The target is a DUF3783 domain-containing protein from Lachnospiraceae.

Target sequence: MKETILLFNITDRNTKLKLERILLPLKLRIRRIPVSQYGQTLAALCGLEEPADLPSESAVTPSFSDPMMIFAGLSEMTLDRVLTGLRAQQIRIPYKAILTPTNQHWTPEECFIEIKKEHEQMHGLNQ

Starting antibody Fv, with each chain numbered sequentially: VH: EVQLVESGGGLVQPGRSLRLSCTASGFVLEVYAMSWVRQAPGKGLEWVAEILNDEYDYHTEYAESVKGRFTISRDDSKSIVYLQMNSLRTEDTALYYCTRVWMFGADPGGKPLYLMNVWGKGTTVTVSS VL: DIQMTQSPSSVSASVGDRVTITCRASQSIGSLLNWYQQKPGKAPKLLIYAASVLHSGVPSRFSGSGSGTDFTLTISSLQPEDFASYFCQQAYSYPLTFGGGTKVEME

Co-folded model of the target and the binder:
């Protein structure tokens, strides 16, 4: 599959501009996922399976509001450039994951819930 | 280009200490978690210790066999990871590898994926009388 | 601790053979299983992560499968450079643990 980054809830203008500086030169498929698509699996959003029929729109408010990034099929070099760029631009998006055989079947909200658990557990270890 | 070089191994008597160093080049160390993995002569691989980056306040984890005796640390400004090994025992005899670790989630239960994508050549520690 | 049981401990094979190595976790680890190759006198090298994802530059004759507790590494047509030891590693929880290894050697 083509190297793909899924972006969720990136609404801050300054953050969007900084991300564009990092990501556009890398010739990746970058998908800013609209809230209307949060009912899809991550696999569907990456083009690995056909999209499901979703209930009629009306999702005006996202099911989760924190920024999240999903990396699908990125090479080691490309992922290193992304992560190094995020740090250099001081972009704080703590909720990041790679697409896996397990999580590709999750919706964005399901994935976010699991990443958030990870983040809290890892920070709780230092408390 | 991406490289990890371990140093500081040697022959020491039981009860003594050694400090291993791992010098990183070709990448920004502070982006990554780092681990030490050891391999006794003719044996398999054993994870020893891990240190996360500043995002996780440099959290450390240790194998039970070395807890209380070994300390992993990092100096990101010098691109070096250390393993301080105190109260060495003969069973600590091994080739010690430094590894670069990507840590990404998620799977059920909020578990990140840890993968060791870069390994050094290792440095040998021999503990004998 | 999660114990990783790897089998067989060794296999004798010829170039062109299909080789299958299995790895069993003592509890479910989802897809958080990595495979490493180690040639004599060399450091291990990542082959497969997340049970089935090939690391960059790994030939397509390598494949990984499985989830939960049972995992398989397959080499579809063994090449001369594939004679090596192979280790699985669970990446689910600390302490991170490796399987005991499988030595693939020339018949």
């Amino acid at each position: 599959m083509k190297e793909t980054i899924l972006l969720f809830n990136i609404t801050d203008r300054n953050t969007k501009l900084k991300l564009e500086r990092i990501l556009l030169p890398l010739k990746l498929r970058i998908r800013r996922i609209p809230v209307s698509q949060y009912g899809q699996t991550l696999a569907a959003l990456c083009g690995l399976e056909e999209p499901a029929d979703l209930p009629s729109e009306s999702a005006v408010t996202p099911s989760f509001s924190d920024p999240m990034m999903i990396f699908a099929g990125l090479s080691e070099m490309t992922l290193d450039r992304v992560l190094t760029g995020l740090r250099a631009q001081q972009i704080r998006i703590p909720y990041k994951a790679i697409l896996t055989p397990t999580n590709q079947h999750w919706t964005p909200e399901e994935c976010f819930i699991e990443i958030k658990k990870e983040h809290e557990q890892m920070h709780g270890l230092n408390q | 280009e991406v490289q990890l070089v371990e140093s500081g191994g040697g022959l020491v008597q039981p009860g003594r200490s050694l400090r291993l160093s791992c010098t990183a080049s070709g990448f920004v160390l502070e982006v990554y978690a780092m681990s030490w993995v050891r391999q006794a002569p003719g044996k398999g691989l054993e994870w020893v210790a891990e240190i996360l980056n500043d995002e996780y306040d440099y959290h450390t984890e240790y194998a039970e066999s070395v807890k209380g005796r070994f300390t992993i640390s990092r100096d990101d400004s010098k691109s070096i990871v250390y393993l301080q090994m105190n109260s060495l025992r003969t069973e600590d005899t091994a080739l010690y590898y430094c590894t670069r670790v990507w840590m990404f989630g998620a799977d059920p239960g909020g578990k990140p994926l840890y993968l060791m994508n870069v390994w050094g050549k290792g440095t040998t520690v021999t503990v004998s009388s | 601790d999660i114990q990783m049981t790897q089998s067989p401990s060794s296999v004798s094979a010829s170039v062109g053979d299909r080789v299958t190595i299995t790895c069993r976790a003592s509890q479910s680890i989802g897809s958080l299983l990595n495979w490493y190759q180690q040639k004599p006198g060399k450091a291990p090298k990542l082959l497969i992560y997340a049970a089935s994802v090939l690391h960059s530059g790994v030939p397509s004759r390598f494949s990984g499968s499985g989830s939960g507790t049972d995992f398989t590494l397959t080499i579809s047509s063994l090449q001369p450079e594939d004679f090596a030891s192979y280790f699985c590693q669970q990446a689910y929880s600390y302490p991170l643990t490796f399987g005991g290894g499988t030595k693939v050697e020339m018949e």

All structures are computed models, and the binding outcomes are predicted from them rather than measured.

The first variant changes heavy-chain Leu52 (CDR-H2) to Phe and light-chain Ser52 (CDR-L2) to Ala. The original residues only graze target Met122 and Pro101, respectively. Predicted binding is essentially unchanged, and the starting design remains the parent sequence. The phenylalanine rests against target Met122 and the alanine stays peripheral, while heavy-chain His59 loses contact with target Leu125, so gain and loss may cancel.

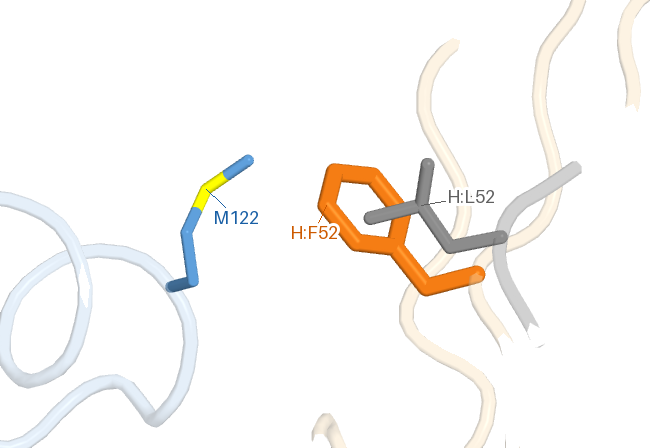
Heavy-chain Leu52 to Phe beside target Met122, with the old side chain in gray, the new one in orange and the target in blue. Throughout, dashed lines are the polar contacts of just the one model drawn; the discussion ignores those that don't recur across predictions.

Heavy-chain Glu30 to Gln alters a CDR-H1 residue that lies against target Arg87, forming a salt bridge and a backbone hydrogen bond. The mutation is predicted to be tolerated but is not kept. Glutamine retains the packing without either polar interaction, which suggests that these add little.

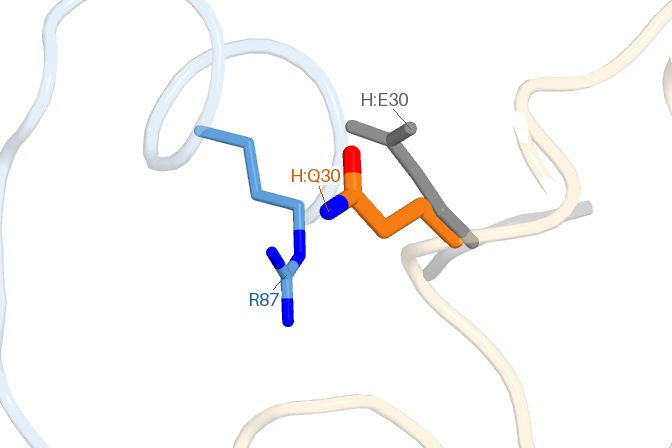
Heavy-chain Glu30 to Gln, with target Arg87.

Target Arg87 also forms a salt bridge with the CDR-H2 residue changed next, heavy-chain Asp54 to Glu. The variant is level with the parent sequence by the score and does not replace it. The longer acid preserves the bridge, so either length appears to serve. Elsewhere, light-chain Tyr49 loses contact with target Ile98.

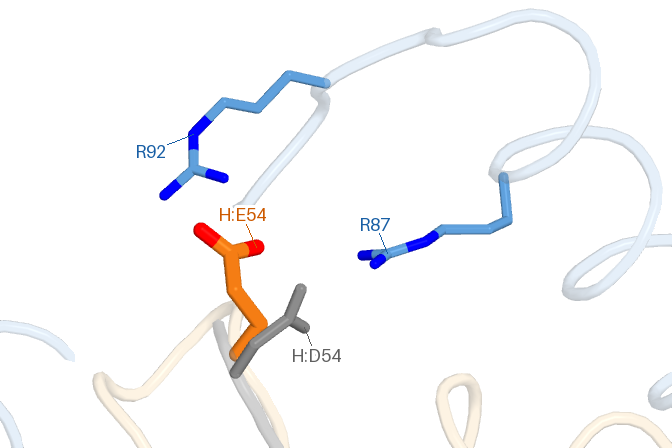
Heavy-chain Asp54 to Glu, with target Arg87 and Arg92.

Heavy-chain Glu55 to Ile replaces a CDR-H2 residue that makes a backbone hydrogen bond to target His123. Predicted binding is weaker, and the parent sequence stands. That bond survives and some contacts form elsewhere, but heavy-chain Gly109 loses its backbone hydrogen bond to target Glu114. A branched hydrophobic side chain may also be less suited than an acid to the surroundings of target Arg92 and Lys96.

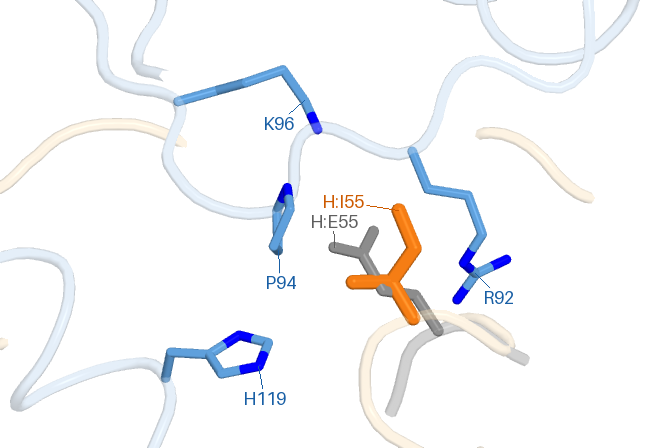
Heavy-chain Glu55 to Ile, with target Arg92, Pro94, Lys96 and His119.

In CDR-H3, heavy-chain Asp107 to Glu lengthens an acid that only skims target Thr100, Thr102, Trp106 and Glu114. This variant outperforms the parent sequence in silico and takes its place. The glutamate hydrogen-bonds to target Thr100, although heavy-chain Phe104 loses contact with target Phe71. The extra methylene probably brings the carboxylate within reach of the threonine.

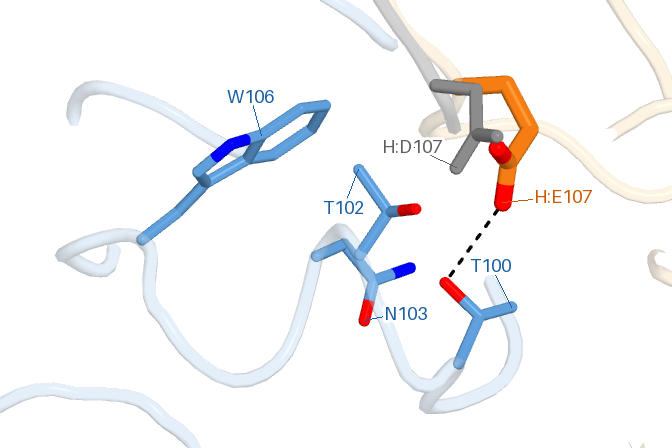
Heavy-chain Asp107 to Glu, with target Thr100, Thr102, Asn103 and Trp106.

Heavy-chain Gly110 to Tyr and Pro112 to Thr are made together in the same loop. The glycine backbone hydrogen-bonds to target Glu114, and the proline leans on target Glu118. The pair is predicted to be damaging and is dropped. The tyrosine contacts target Glu118 and the threonine hydrogen-bonds to it, but the glycine's bond is gone. Other binder residues both gain and lose contacts, with losses at target Thr102 and Ile115. Glycine and proline have unusual backbone preferences, so the loop's shape may suffer, though neither mutation can be blamed alone.

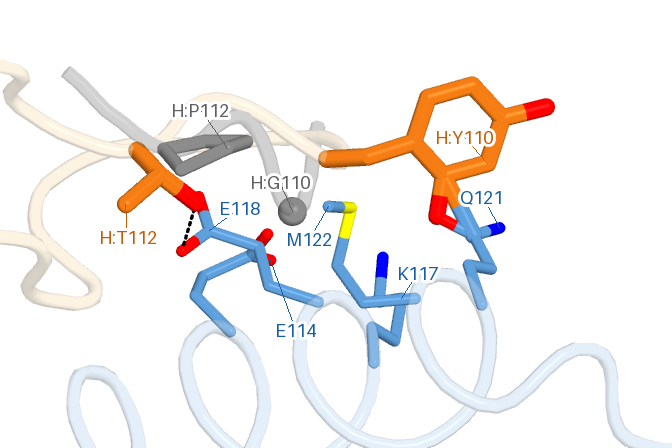
Heavy-chain Gly110 to Tyr and Pro112 to Thr, with target Glu114, Lys117, Glu118, Gln121 and Met122.

Heavy-chain Val31 to Trp enlarges a CDR-H1 side chain that sits against target Leu83. The variant is inferior by the score and is set aside. Tryptophan touches target Leu83, Thr84 and Arg87 and hydrogen-bonds to the threonine. However, heavy-chain Val28 parts from target Thr84, and heavy-chain Phe104 from target Ile98. The bulky ring seems to gain its contacts at the expense of the wider fit.

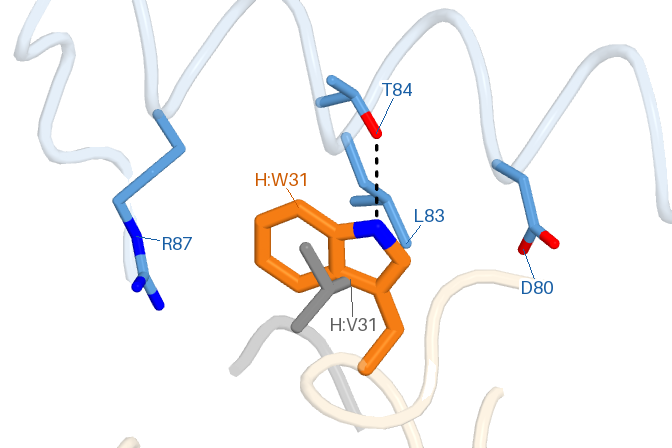
Heavy-chain Val31 to Trp, with target Asp80, Leu83, Thr84 and Arg87.

Heavy-chain Phe104 to Leu replaces a CDR-H3 ring that contacts target Leu79 and Ile98 in the parent sequence. Predicted binding is stronger, and the mutation is carried forward. Leucine keeps both partners and also reaches target Phe71, Leu83, Lys96 and Ala97. This largely hydrophobic pocket between helix and strands probably accommodates a compact, branched side chain more easily than a flat ring.

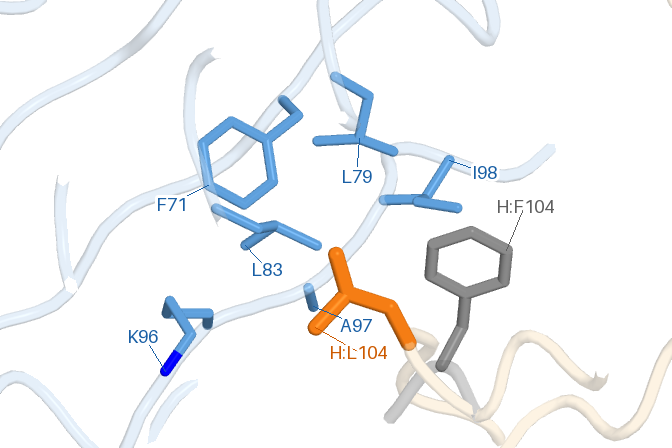
Heavy-chain Phe104 to Leu, with target Phe71, Leu79, Leu83, Lys96, Ala97 and Ile98.

The next variant combines heavy-chain Trp102 to Leu and Asn117 to Ser, both in CDR-H3. The tryptophan lies across target Glu76, Leu79 and Leu83, while the asparagine touches and hydrogen-bonds to target Glu76. Predicted to be advantageous, the combination becomes the parent sequence. Serine keeps the hydrogen bond, and the new leucine makes only glancing contact. Backbone hydrogen bonds appear from heavy-chain Glu30, Gly105 and Gly110 to target Arg87, Ile98 and Gln121, respectively, although some packing against target Leu83 and Arg87 is lost. Reduced bulk may let the loop settle against the target strand, but this variant does not separate the two mutations.

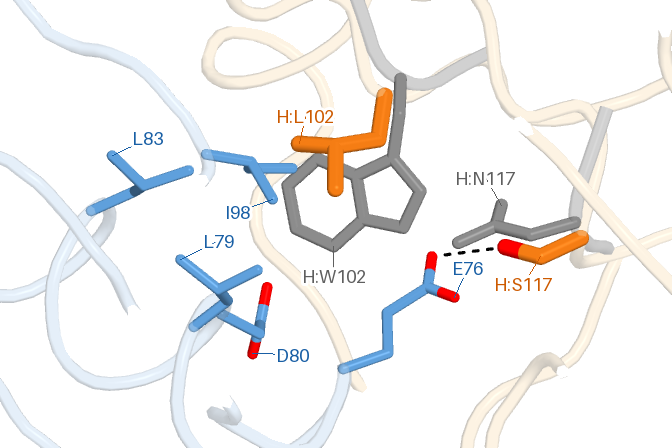
Heavy-chain Trp102 to Leu and Asn117 to Ser, with target Glu76, Leu79, Asp80, Leu83 and Ile98.

Heavy-chain Asp54 to Glu is then paired with the reversal of heavy-chain Ser117 to Asn. The aspartate forms a salt bridge with target Arg87, and the serine hydrogen-bonds to target Glu76. Performance in silico is comparable, so neither mutation is kept. The bridge persists, asparagine touches target Glu76 without a hydrogen bond, and heavy-chain Glu30 loses its backbone bond to target Arg87. Since the acid swap is also neutral alone, the preceding gain probably owes more to heavy-chain Leu102 than to Ser117.

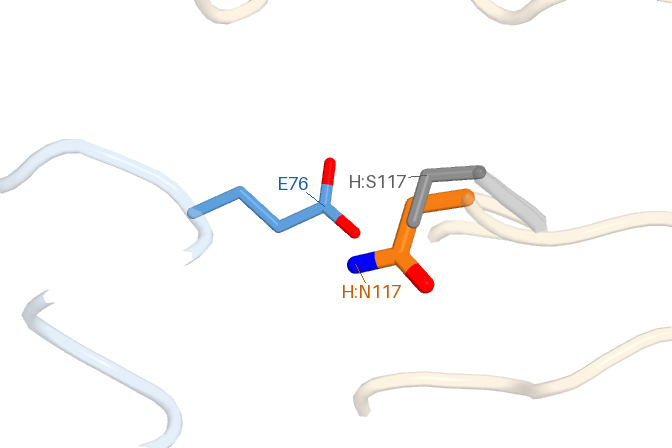
Heavy-chain Ser117 to Asn, with target Glu76.

Heavy-chain Leu104 to Tyr and Ala106 to Tyr place two rings in CDR-H3. The leucine now contacts target Phe71, Lys96 and Ile98, while the alanine touches target Ile115 and makes a backbone hydrogen bond to target Asn103. The variant underperforms in silico and is discarded. Heavy-chain Tyr104 meets target Leu83, Lys96 and Ala97 but no longer Phe71, and a backbone bond to target Ile98 now comes from it instead of heavy-chain Gly105. Heavy-chain Tyr106 keeps the alanine's contacts and adds target Ala97 and Glu118. Despite further new contacts elsewhere, the rings may unseat the loop, and their separate effects are unknown.

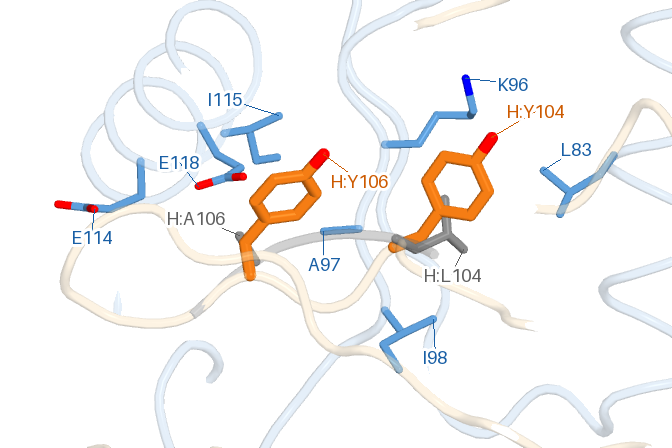
Heavy-chain Leu104 to Tyr and Ala106 to Tyr, with target Leu83, Lys96, Ala97, Ile98, Glu114, Ile115 and Glu118.

Heavy-chain Asp57 to Tyr changes a CDR-H2 residue that scarcely reaches target His123 and Asn126. Predicted binding stays about the same, as does the choice of parent sequence. The ring lies against both residues, and CDR-H3 gains contacts with target Leu79 and Thr100. Loss of the bond between heavy-chain Gly110 and target Gln121 may offset these gains.

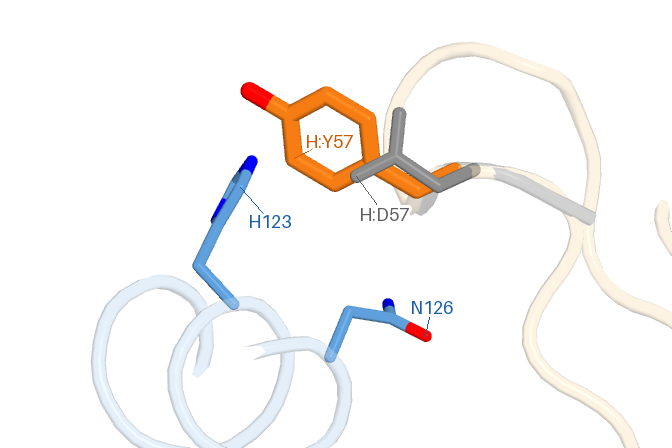
Heavy-chain Asp57 to Tyr, with target His123 and Asn126.

In CDR-L3, light-chain Tyr94 to Trp enlarges a ring that brushes target Met122 and Leu125. The mutation is neutral in silico and is not adopted. Tryptophan makes fuller contact with both, which suggests that extra packing near this helix end is worth little.

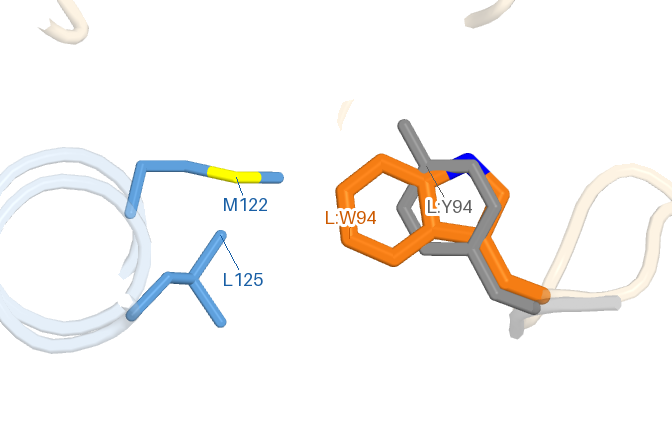
Light-chain Tyr94 to Trp, with target Met122 and Leu125.

Heavy-chain Glu30 to Asp shortens the CDR-H1 acid that holds target Arg87 through packing, a salt bridge and a backbone hydrogen bond. The change is predicted to be tolerated, and the parent sequence is retained. As with glutamine, only the packing remains, again implying that the polar interactions are dispensable.

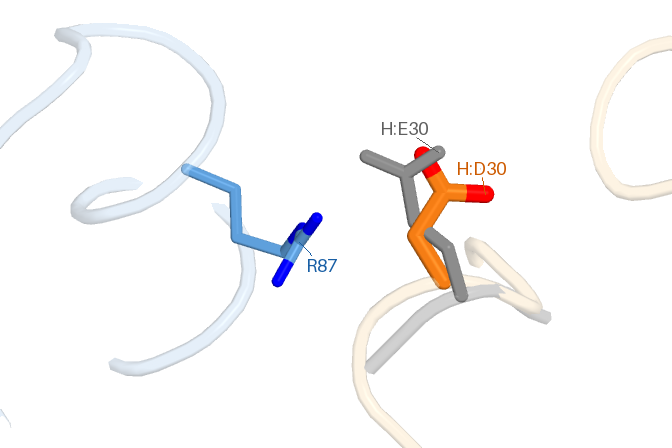
Heavy-chain Glu30 to Asp, with target Arg87.

Heavy-chain Val28 to Thr puts a hydroxyl on a CDR-H1 side chain that rests on target Thr84. The variant roughly matches the parent sequence by the score and is not carried forward. The contact loosens, while light-chain Ser56 gains one with target Ser75, so the valine's contribution appears small or easily replaced.

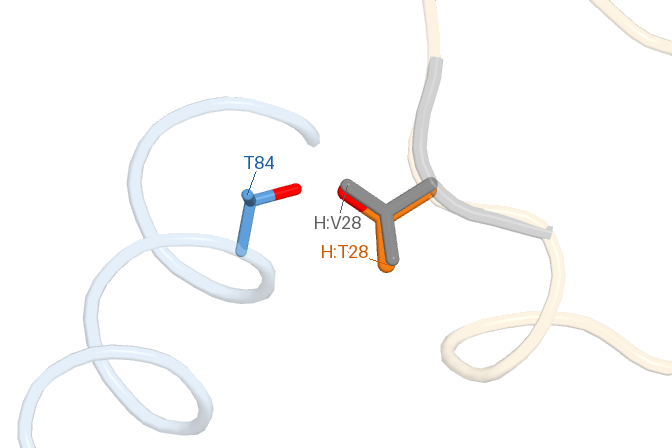
Heavy-chain Val28 to Thr, with target Thr84.

The best design carries heavy-chain Trp102 to Leu, Phe104 to Leu, Asp107 to Glu and Asn117 to Ser. It is far superior to the starting design by the score, and its interface is predicted with confidence.

Final sequence: VH: EVQLVESGGGLVQPGRSLRLSCTASGFVLEVYAMSWVRQAPGKGLEWVAEILNDEYDYHTEYAESVKGRFTISRDDSKSIVYLQMNSLRTEDTALYYCTRVLMLGAEPGGKPLYLMSVWGKGTTVTVSS VL: DIQMTQSPSSVSASVGDRVTITCRASQSIGSLLNWYQQKPGKAPKLLIYAASVLHSGVPSRFSGSGSGTDFTLTISSLQPEDFASYFCQQAYSYPLTFGGGTKVEME

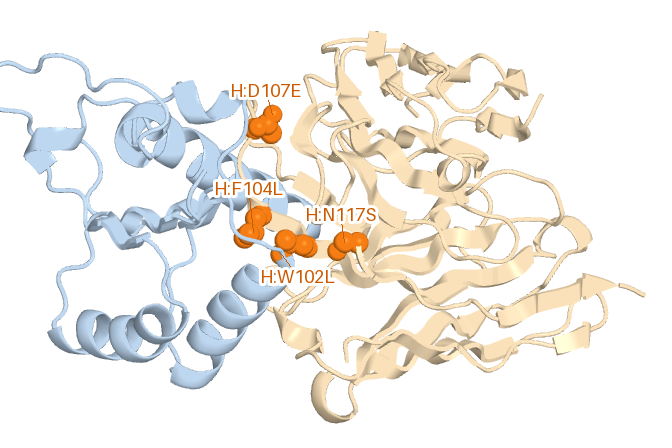
The final complex, with the target in pale blue, the binder in pale orange and the side chains that differ from the start as orange spheres.

The predictions favor a binder whose CDR-H3 lies close along the target strand containing Ile98. They prefer leucine at heavy-chain position 104, against target Phe71 and Ile98, and probably at position 102, with heavy-chain Gly105 pairing backbone to backbone with the strand. Heavy-chain position 107 does better with an acid long enough to reach target Thr100. Around this core, heavy-chain Arg100 and Ser117 and light-chain His55 supply polar partners for target Glu76, and heavy-chain Tyr32 does so for target Asp80. Heavy-chain Tyr56 and His59 cover the helix end from target Met122 to Asn126, and either acid at heavy-chain position 54 pairs with target Arg87.

Conservative changes at heavy-chain positions 28 and 30 make little predicted difference, as does added aromatic contact at the helix end. The predictions disfavor isoleucine in place of heavy-chain Glu55, tryptophan in place of heavy-chain Val31, paired tyrosines at heavy-chain positions 104 and 106, and joint replacement of heavy-chain Gly110 and Pro112. Overall, they favor compact side chains and preserved CDR-H3 backbone hydrogen bonds over contacts gained through bulk.